Q: A glutamate juts from a helix just where the VH and VL of my antibody Fv meet its target, a WXG100 family type VII secretion target from Actinokineospora.

The target is: MVDFRVDPAHLDHVVAEIVRFDTTFETALDDADKRVNQLHASWSGDAADRQRAAHEEWKRGAEKMREALATMREIAKTASGNYTDAAAANAKMWEHLR

The starting design is: VH: DVQLQESGPSLVKPSQTLSLTCSVTGDSISSGFWSWIRKFPGNRLEYMGYVHGEGDTYYNPSLKSRISITRDTSKNQYYLDLNSVTTEDTATYYCANLFKFYWGQGTLVTVSA VL: DIVLTQSPATLSVTPGNSVSLSCRASQSVLKYLHWYQQKSHESPRLLIKYADILESGIPSRFRGRGRGTRFRLSINSVETEDFGMYFCQQGLEQPYTFGGGTKLEIK

Backbone model:
């Protein structure tokens, strides 16, 4: 089994990077949605229908992306907290052994 | 279809430990975040914490050292233990997964002498 | 903790009219804001996830919008089955939190 230490401050930084990406992602989605809605105000036919269907697939992908981002964020946050708690517990244990 | 079902006593005396089980069918608890949430009289909801399928936990600081959430992946069940209960812990308790939006039916637990 | 403030606390409406419910977060939750309906003695029923995505099986008269700190749930042409409690939930930051609810009742 590989034994290594992870810096909780690095994990907190990873969480912040995930939030920053999420913010950029949401801005891009909002902009694309507005442009697609404007396009379909005057566009019709088979090509327009295919583009509309593709945009709906994009929205479903965005939902899955949000779930994934939330999962990654939660894993990193919990790991950071657990390493911090483990370090405190180890320090107390060593005091008792002195 | 995924189903979450709470079970346990409906009446607990003050100072005792409230112990509940969530039985999960239709999905494996070996991954994901498996939570307990409670609703007090007056409709206030409180997130209590979770156990991850691999064993990591998060507990709401409001419950601090009173709460323990554990799991048994071989039974596909996870558990709530809430120590030293008072009448303030009277609530409907739900098991839930807030990342997949699974909710159990809820079980009312009354803390009374 | 992120505080979610719902308004109004009670909303009386005649069936057929449209309503809008508000949820305000004390800090940004991005799009991680979800809406539930809860009737007496039932588990919460998810209506809208990620601010504006309609859950499968929920009538299209329900619509969510917003991001960041301000969110709204709209119900076009309220039906008698829509009366009950509505609450929002944020899923960005531990501990996850819930709004105090809006009771939708018949006028």
């Amino acid at each position: 089994m590989v034994d290594f230490r992870v810096d909780p401050a690095h994990l907190d930084h990873v969480v912040a990077e995930i939030v920053r990406f999420d913010t950029t992602f949401e801005t891009a989605l909002d902009d694309a949605d507005k442009r697609v809605n404007q396009l379909h105000a005057s566009w019709s036919g088979d090509a327009a229908d295919r583009q509309r269907a593709a945009h709906e697939e994009w929205k479903r992908g965005a939902e899955k992306m949000r779930e994934a981002l939330a999962t990654m964020r939660e894993i990193a946050k919990t790991a950071s907290g657990n390493y911090t708690d483990a370090a405190a517990a180890n320090a107390k244990m060593w005091e008792h052994l002195r | 279809d995924v189903q979450l079902q709470e079970s346990g006593p409906s009446l607990v005396k003050p100072s005792q430990t409230l112990s509940l089980t969530c039985s999960v069918t239709g999905d494996s608890i070996s991954s994901g975040f498996w939570s307990w949430i409670r609703k007090f009289p007056g409709n206030r909801l409180e997130y209590m914490g979770y156990v991850h399928g691999e064993g990591d936990t998060y507990y709401n600081p409001s419950l601090k050292s009173r709460i323990s959430i554990t799991r048994d992946t071989s039974k596909n069940q996870y558990y709530l233990d809430l120590n030293s209960v008072t009448t303030e812990d009277t609530a409907t308790y739900y098991c839930a997964n807030l990342f997949k939006f699974y909710w159990g039916q809820g079980t009312l637990v009354t803390v009374s002498a | 903790d992120i505080v979610l403030t719902q308004s109004p606390a009670t909303l009386s409406v005649t069936p057929g009219n449209s309503v809008s419910l508000s949820c305000r977060a004390s800090q940004s939750v991005l799009k991680y804001l979800h809406w539930y309906q809860q009737k007496s003695h039932e588990s919460p029923r998810l209506l809208i996830k990620y601010a504006d995505i309609l859950e499968s099986g929920i009538p299209s008269r329900f619509r969510g919008r917003g991001r960041g700190t301000r969110f709204r749930l709209s119900i076009n042409s309220v039906e008698t089955e829509d009366f009950g409690m509505y609450f929002c939930q944020q899923g960005l930051e531990q501990p996850y939190t819930f709004g105090g609810g809006t009771k939708l009742e018949i006028k």

What surrounds that glutamate?

A: Numbering each chain sequentially, it is target E74, ringed by VH F33, Y50 and F99 and VL Q94 and Y96. The structures and binding effects here, however believable, are computed rather than measured.

Q: Can I order VH K100H with VL Y32R, E93Q and Y96F without worrying about losing binding?

A: No, predicted binding drops sharply. No reliable pose emerges, but the swaps disturb VH K100's salt bridge to target E67 and remove the tyrosine hydroxyls available to target D22 and E74.

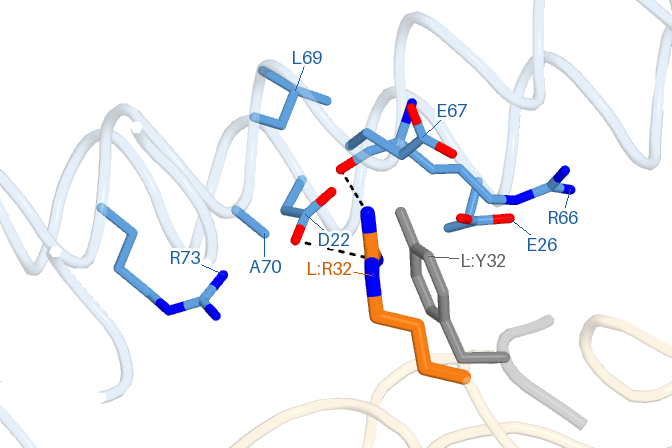
VL Y32R near target D22, R66 and A70, with the old side chain gray, the new orange and target residues blue. Throughout, dashed lines are the polar contacts of just the one model drawn; the text goes by what most predictions agree on, which may be fewer bonds.

Q: True or false: VH K100Y with VL Y50F, I53L and Y96D binds about as well as the start?

A: False; it is predicted to bind far worse. Its placement is uncertain, though VL D96 may repel target E74, which the tyrosine hydrogen-bonds.

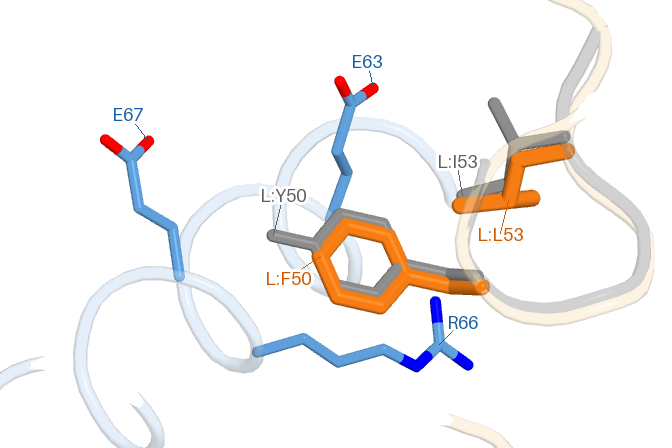
VL Y50F and I53L, overlaid on the earlier pose, near target E63, R66 and E67.

Q: Is binding worse or better with VL L30F and K31Y?

A: Much worse, by prediction. VL L30 rests against target D22 and T23, and VL K31 against target E26 and R66. Rings may crowd these spots, but no dependable structure shows it.

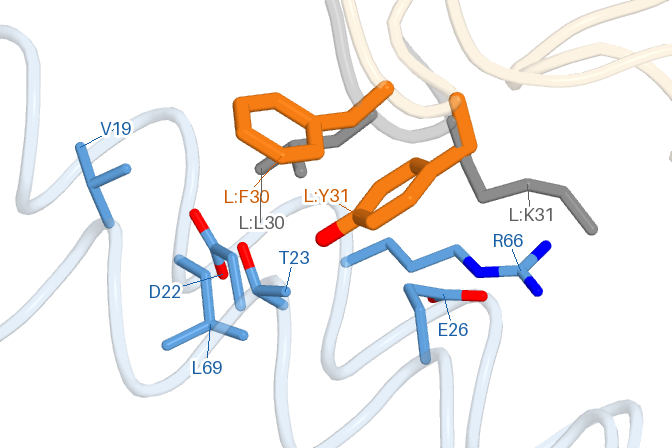
VL L30F and K31Y beside target D22, T23, E26 and R66.

Q: Characterise the effect of VH Y50F and D56N with VL K31Q and L92Q.

A: Favourable: predicted binding improves, making this the incumbent. VH F50 gives up hydrogen bonds to target E74 and T78 but lies against both. VH N56 bonds to target N82, which the aspartate only grazes. VL Q92 replaces packing with hydrogen bonds to target R73, joined by VL G91's backbone. VL Q31 removes a positive charge beside target R66, which gains a salt bridge to VL D52. No swap earns the credit alone.

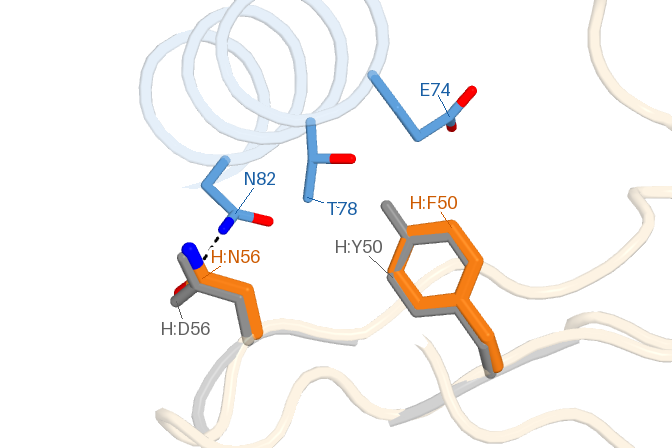
VH Y50F and D56N beside target E74, T78 and N82.

Q: Would VH N56Y with VL Y50R, Q92T and Y96G count as affinity-maturing?

A: No, predicted affinity erodes badly. The new contacts are unknown, but the replaced side chains hydrogen-bond target N82, R73 and E74, a plausible loss.

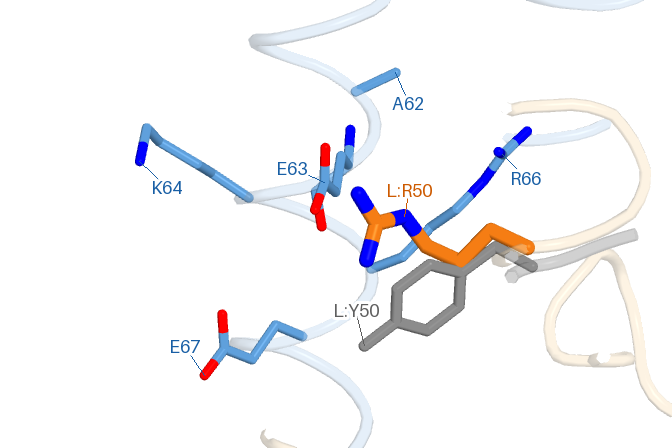
VL Y50R, overlaid on the earlier pose, near target E63, R66 and E67.

Q: How does VL I53R with G91Y stack up against the incumbent?

A: Far behind in the predictions. VL I53 leans on target E63, and VL G91's backbone bonds to target R73. Without a trustworthy pose, neither swap can be singled out.

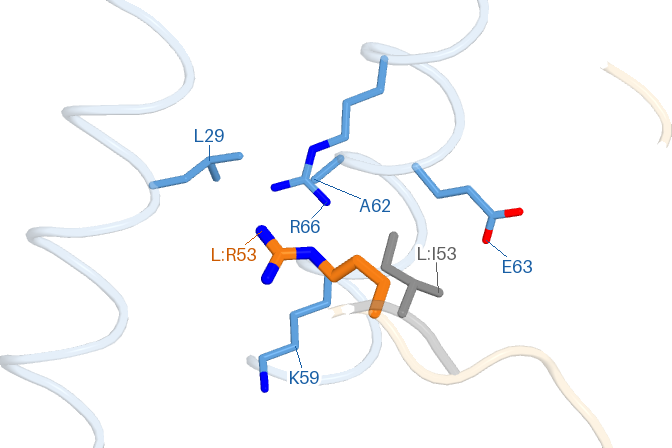
VL I53R, overlaid on the earlier pose, near target K59, E63 and R66.

Q: Can I order VH F50Q and T57H and expect to keep binding?

A: No, expect a steep drop. The geometry is unresolved, but VH T57 hardly reaches the target, so losing VH F50's ring against target E74 and T78 seems the likelier cause.

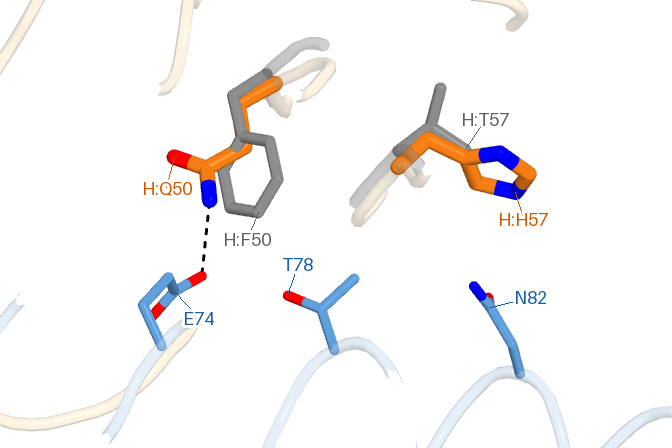
VH F50Q and T57H near target E74, T78 and N82.

Q: Claim: VL L30Q with K49Y roughly matches the incumbent. True or false?

A: False; computed binding is far weaker, with no settled pose. Tyrosine cannot keep the salt bridge from framework residue VL K49 to target E63, and glutamine may fit target D22 and T23 less well than leucine.

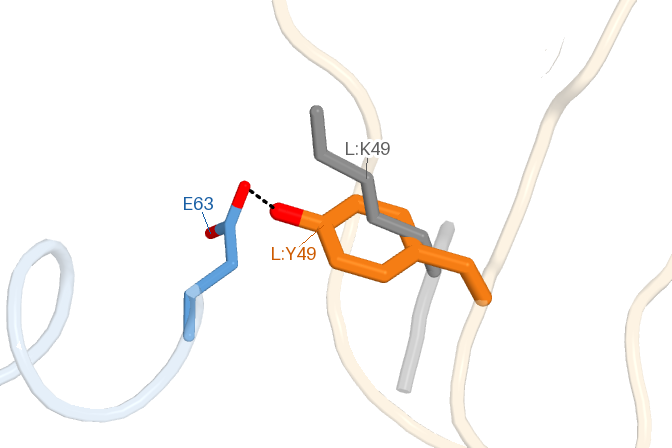
VL K49Y beside target E63.

Q: Worse or better with VH F50E and VL L30H?

A: Far worse, as modelled. The binder cannot be placed reliably, but trading the ring beside target E74 for another carboxylate could bring repulsion.

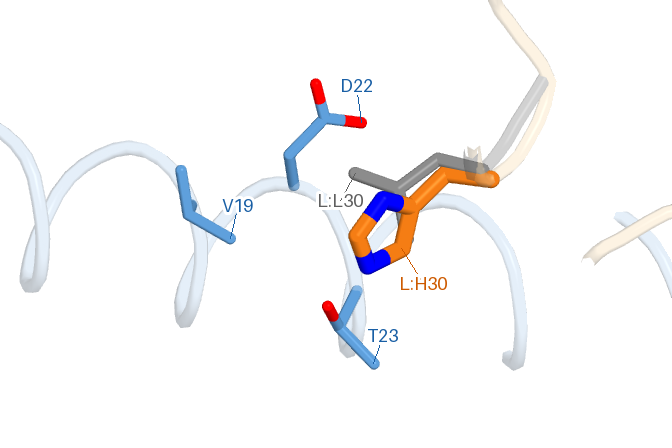
VL L30H, overlaid on the earlier pose, near target V19, D22 and T23.

Q: What is the effect of VH K100R with VL Y32W, D52H and Q94K?

A: Unfavourable: predicted binding suffers, and the pose shifts. VH R100 and VL K94 form salt bridges to target E67 and E74, but that lysine also nears positive target K77. VL W32 leaves target D22, R66 and A70 for E26, and VL H52 loses the bridge to target R66. The new charge pairs apparently fail to repay the losses.

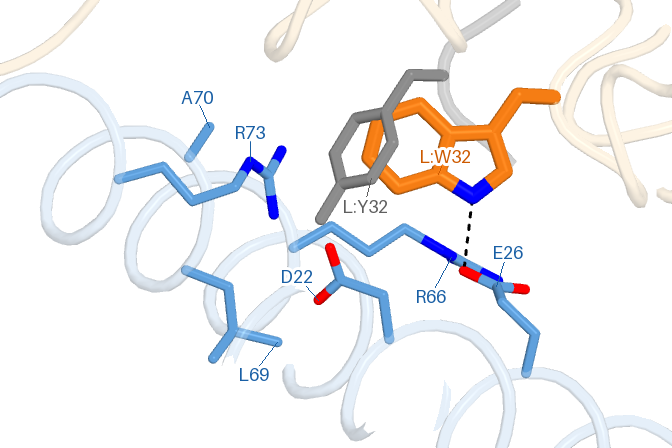
VL Y32W among target D22, E26, R66 and A70.

Q: Would VH F50E with VL L30I, Y32E and G91S mature affinity?

A: No, computed affinity falls a long way. No firm pose explains it, though acids replace rings beside target E74 and D22, inviting repulsion at both.

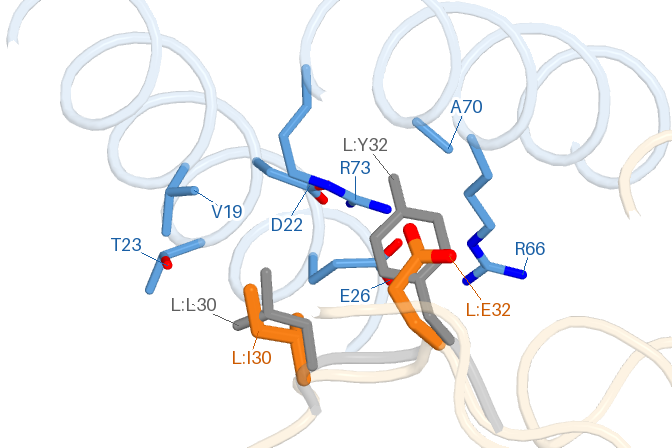
VL Y32E and L30I, overlaid on the earlier pose, near target D22, T23 and R66.

Q: Where does VH F99R with VL L30R stand against the incumbent?

A: Far behind on predicted binding, with its position unclear. VH F99 covers target A70, T71 and E74; arginine may replace such packing poorly, even with acids nearby.

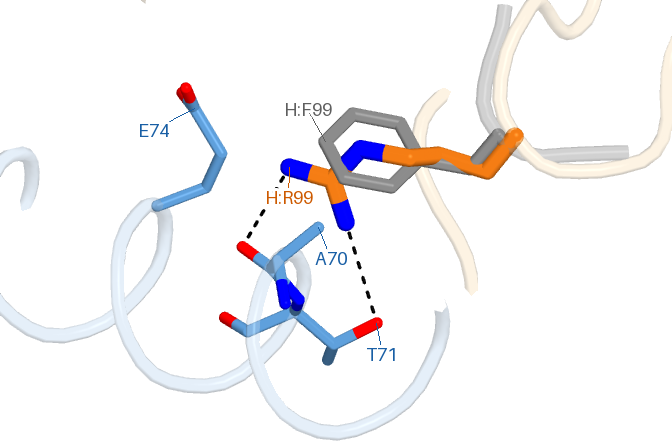
VH F99R beside target A70, T71 and E74.

Q: Can I order VL Y32F, D52S, Q92S and Q94G without sacrificing binding?

A: No, a large loss is expected. The new arrangement is uncertain, but the swaps jeopardise polar bonds to target D22, R66, R73 and E74 all at once.

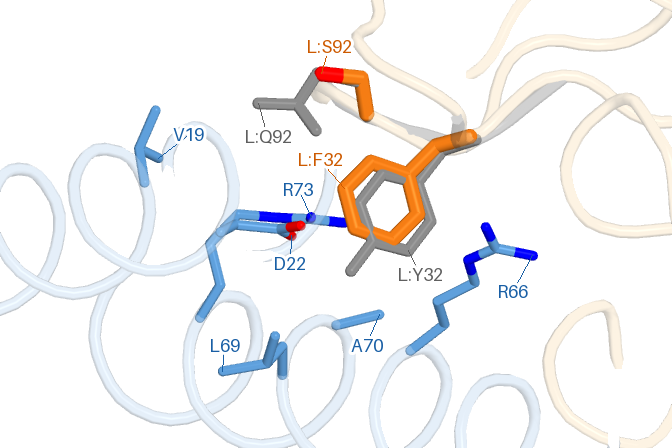
VL Y32F and Q92S, overlaid on the earlier pose, near target D22, R66 and R73.

Q: True or false: VH F99I with VL Y96G binds about like the incumbent?

A: False; modelled binding is much worse. There is no convincing pose, but removing both rings probably hollows out the surface around target E74 and costs VL Y96's hydrogen bond to it.

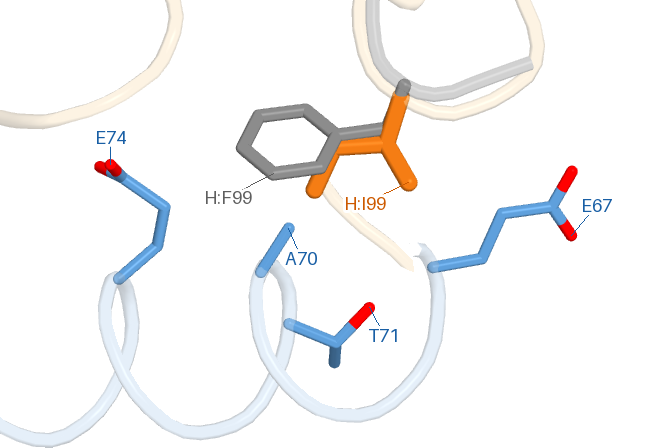
VH F99I near target A70, T71 and E74.

Q: Is binding worse or better with VH F33S and VL Q31K?

A: Better, by prediction, so this becomes the incumbent. VH S33 trades packing against target T71, E74 and I75 for a hydrogen bond to E74. VH H52, perhaps given room, now bonds to target E74 too and touches I75 and T78. The gain comes even as VL K31 restores a like charge near target R66 and VL D52's bridge disappears.

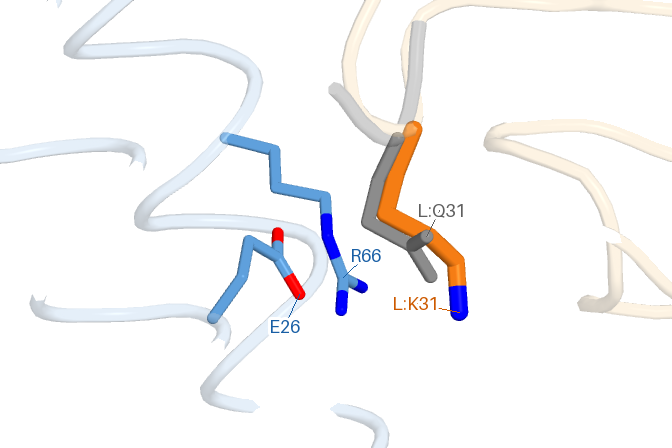
VL Q31K beside target E26 and R66.

Q: Characterise VH T57N and F99D with VL L30Y and K31F.

A: Strongly unfavourable for predicted binding. Its contacts are undetermined, but aspartate would lose VH F99's nonpolar surface and might repel target E74.

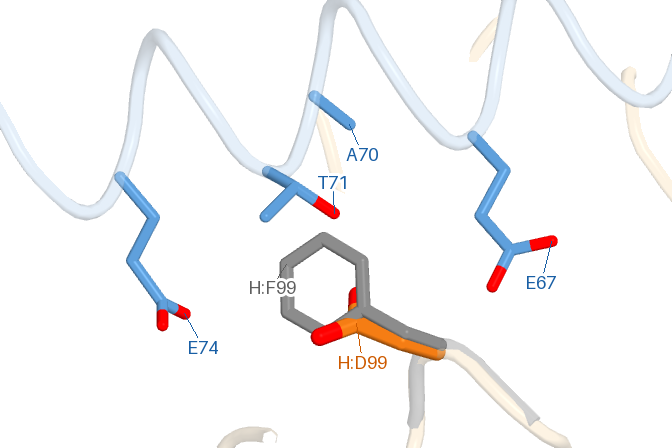
VH F99D, overlaid on the earlier pose, near target A70, T71 and E74.

Q: Would VH F99L with VL G91Y be affinity-maturing?

A: Yes, predicted affinity rises, and both swaps join the incumbent. VH L99 leaves target A70 and E74 to lie against E67 and T71. Where glycine only brushes target R73, VL Y91 covers target A70, hydrogen-bonds E74 and holds R73 through its backbone, although VL Q92's side chain loses its bond there. Since VL G91Y fares badly alongside VL I53R, context seems to matter; the smaller leucine may make room.

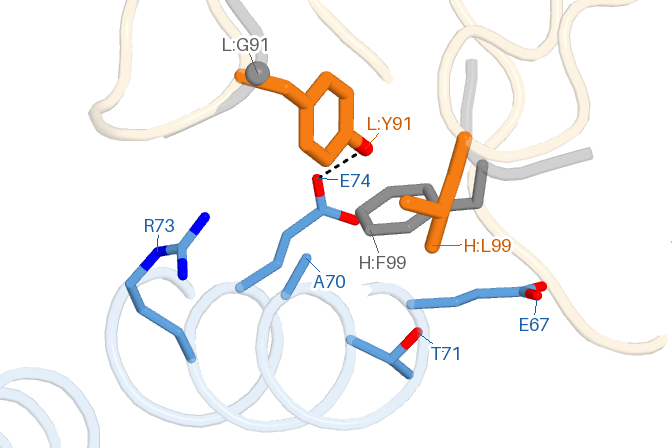
VH F99L and VL G91Y among target E67, A70, T71, R73 and E74.

Q: How do VH T57G and K100R with VL Y50D and Y96H stack up?

A: Far behind the incumbent, as computed. VH R100 and VL H96 keep the bonds to target E67 and E74, but the pose moves and VH H52 loses target E74. VL D50 abandons the tyrosine's packing against target E63 and R66 and sits near E26, probably repelling it.

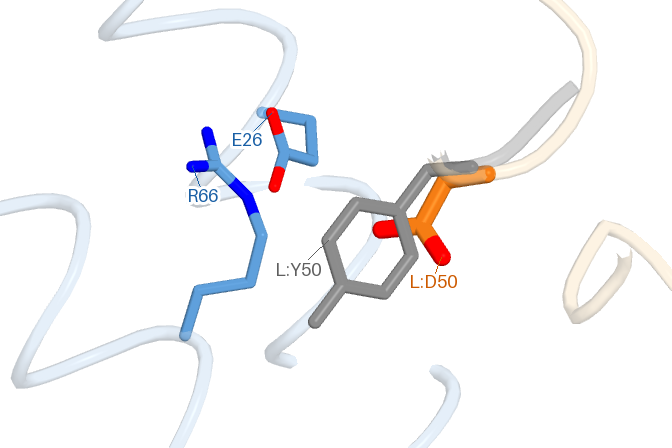
VL Y50D near target E26 and R66, with the old binder overlaid on the new pose.

Q: Which design comes out best?

A: The one carrying VH F33S, Y50F, D56N and F99L with VL G91Y and L92Q. It is predicted to bind far better than the start, with moderate confidence in its interface.

Its sequence is: VH: DVQLQESGPSLVKPSQTLSLTCSVTGDSISSGSWSWIRKFPGNRLEYMGFVHGEGNTYYNPSLKSRISITRDTSKNQYYLDLNSVTTEDTATYYCANLLKFYWGQGTLVTVSA VL: DIVLTQSPATLSVTPGNSVSLSCRASQSVLKYLHWYQQKSHESPRLLIKYADILESGIPSRFRGRGRGTRFRLSINSVETEDFGMYFCQQYQEQPYTFGGGTKLEIK

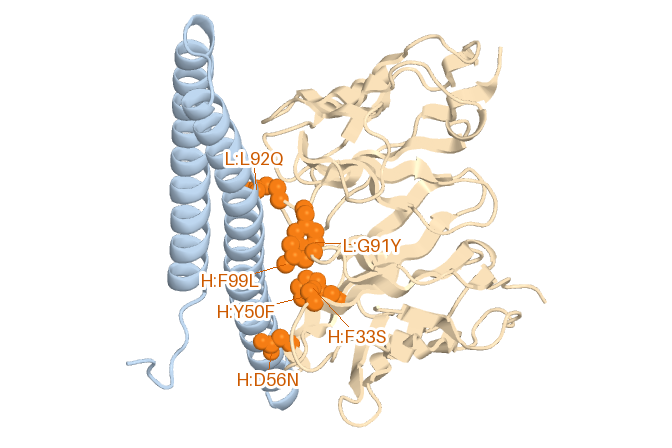
The final complex, with the target pale blue, the binder pale orange and side chains that differ from the start as orange spheres.

Q: What does this target want from a binder?

A: The predictions favour hydrogen-bond donors around target E74: VH S33 and H52, and VL Y91 and Y96. Nonpolar packing flanks them, with VH F50 on target T78 and VH L99 on target T71, while the backbones of VL Y91 and Q92 hold target R73.

Farther out, they favour keeping VL L30 and Y32 against target D22, VL Y50 against target E63 and R66, and the positive VL K49 and VH K100 paired with target E63 and E67.

They disfavour acids facing target D22, E26 or E74, polar replacements for VH F50, and charges at VH 99. Every variant replacing VL L30, Y32, Y50 or Y96 also falls behind, though the swaps always come in groups, so each position's preference remains an inference.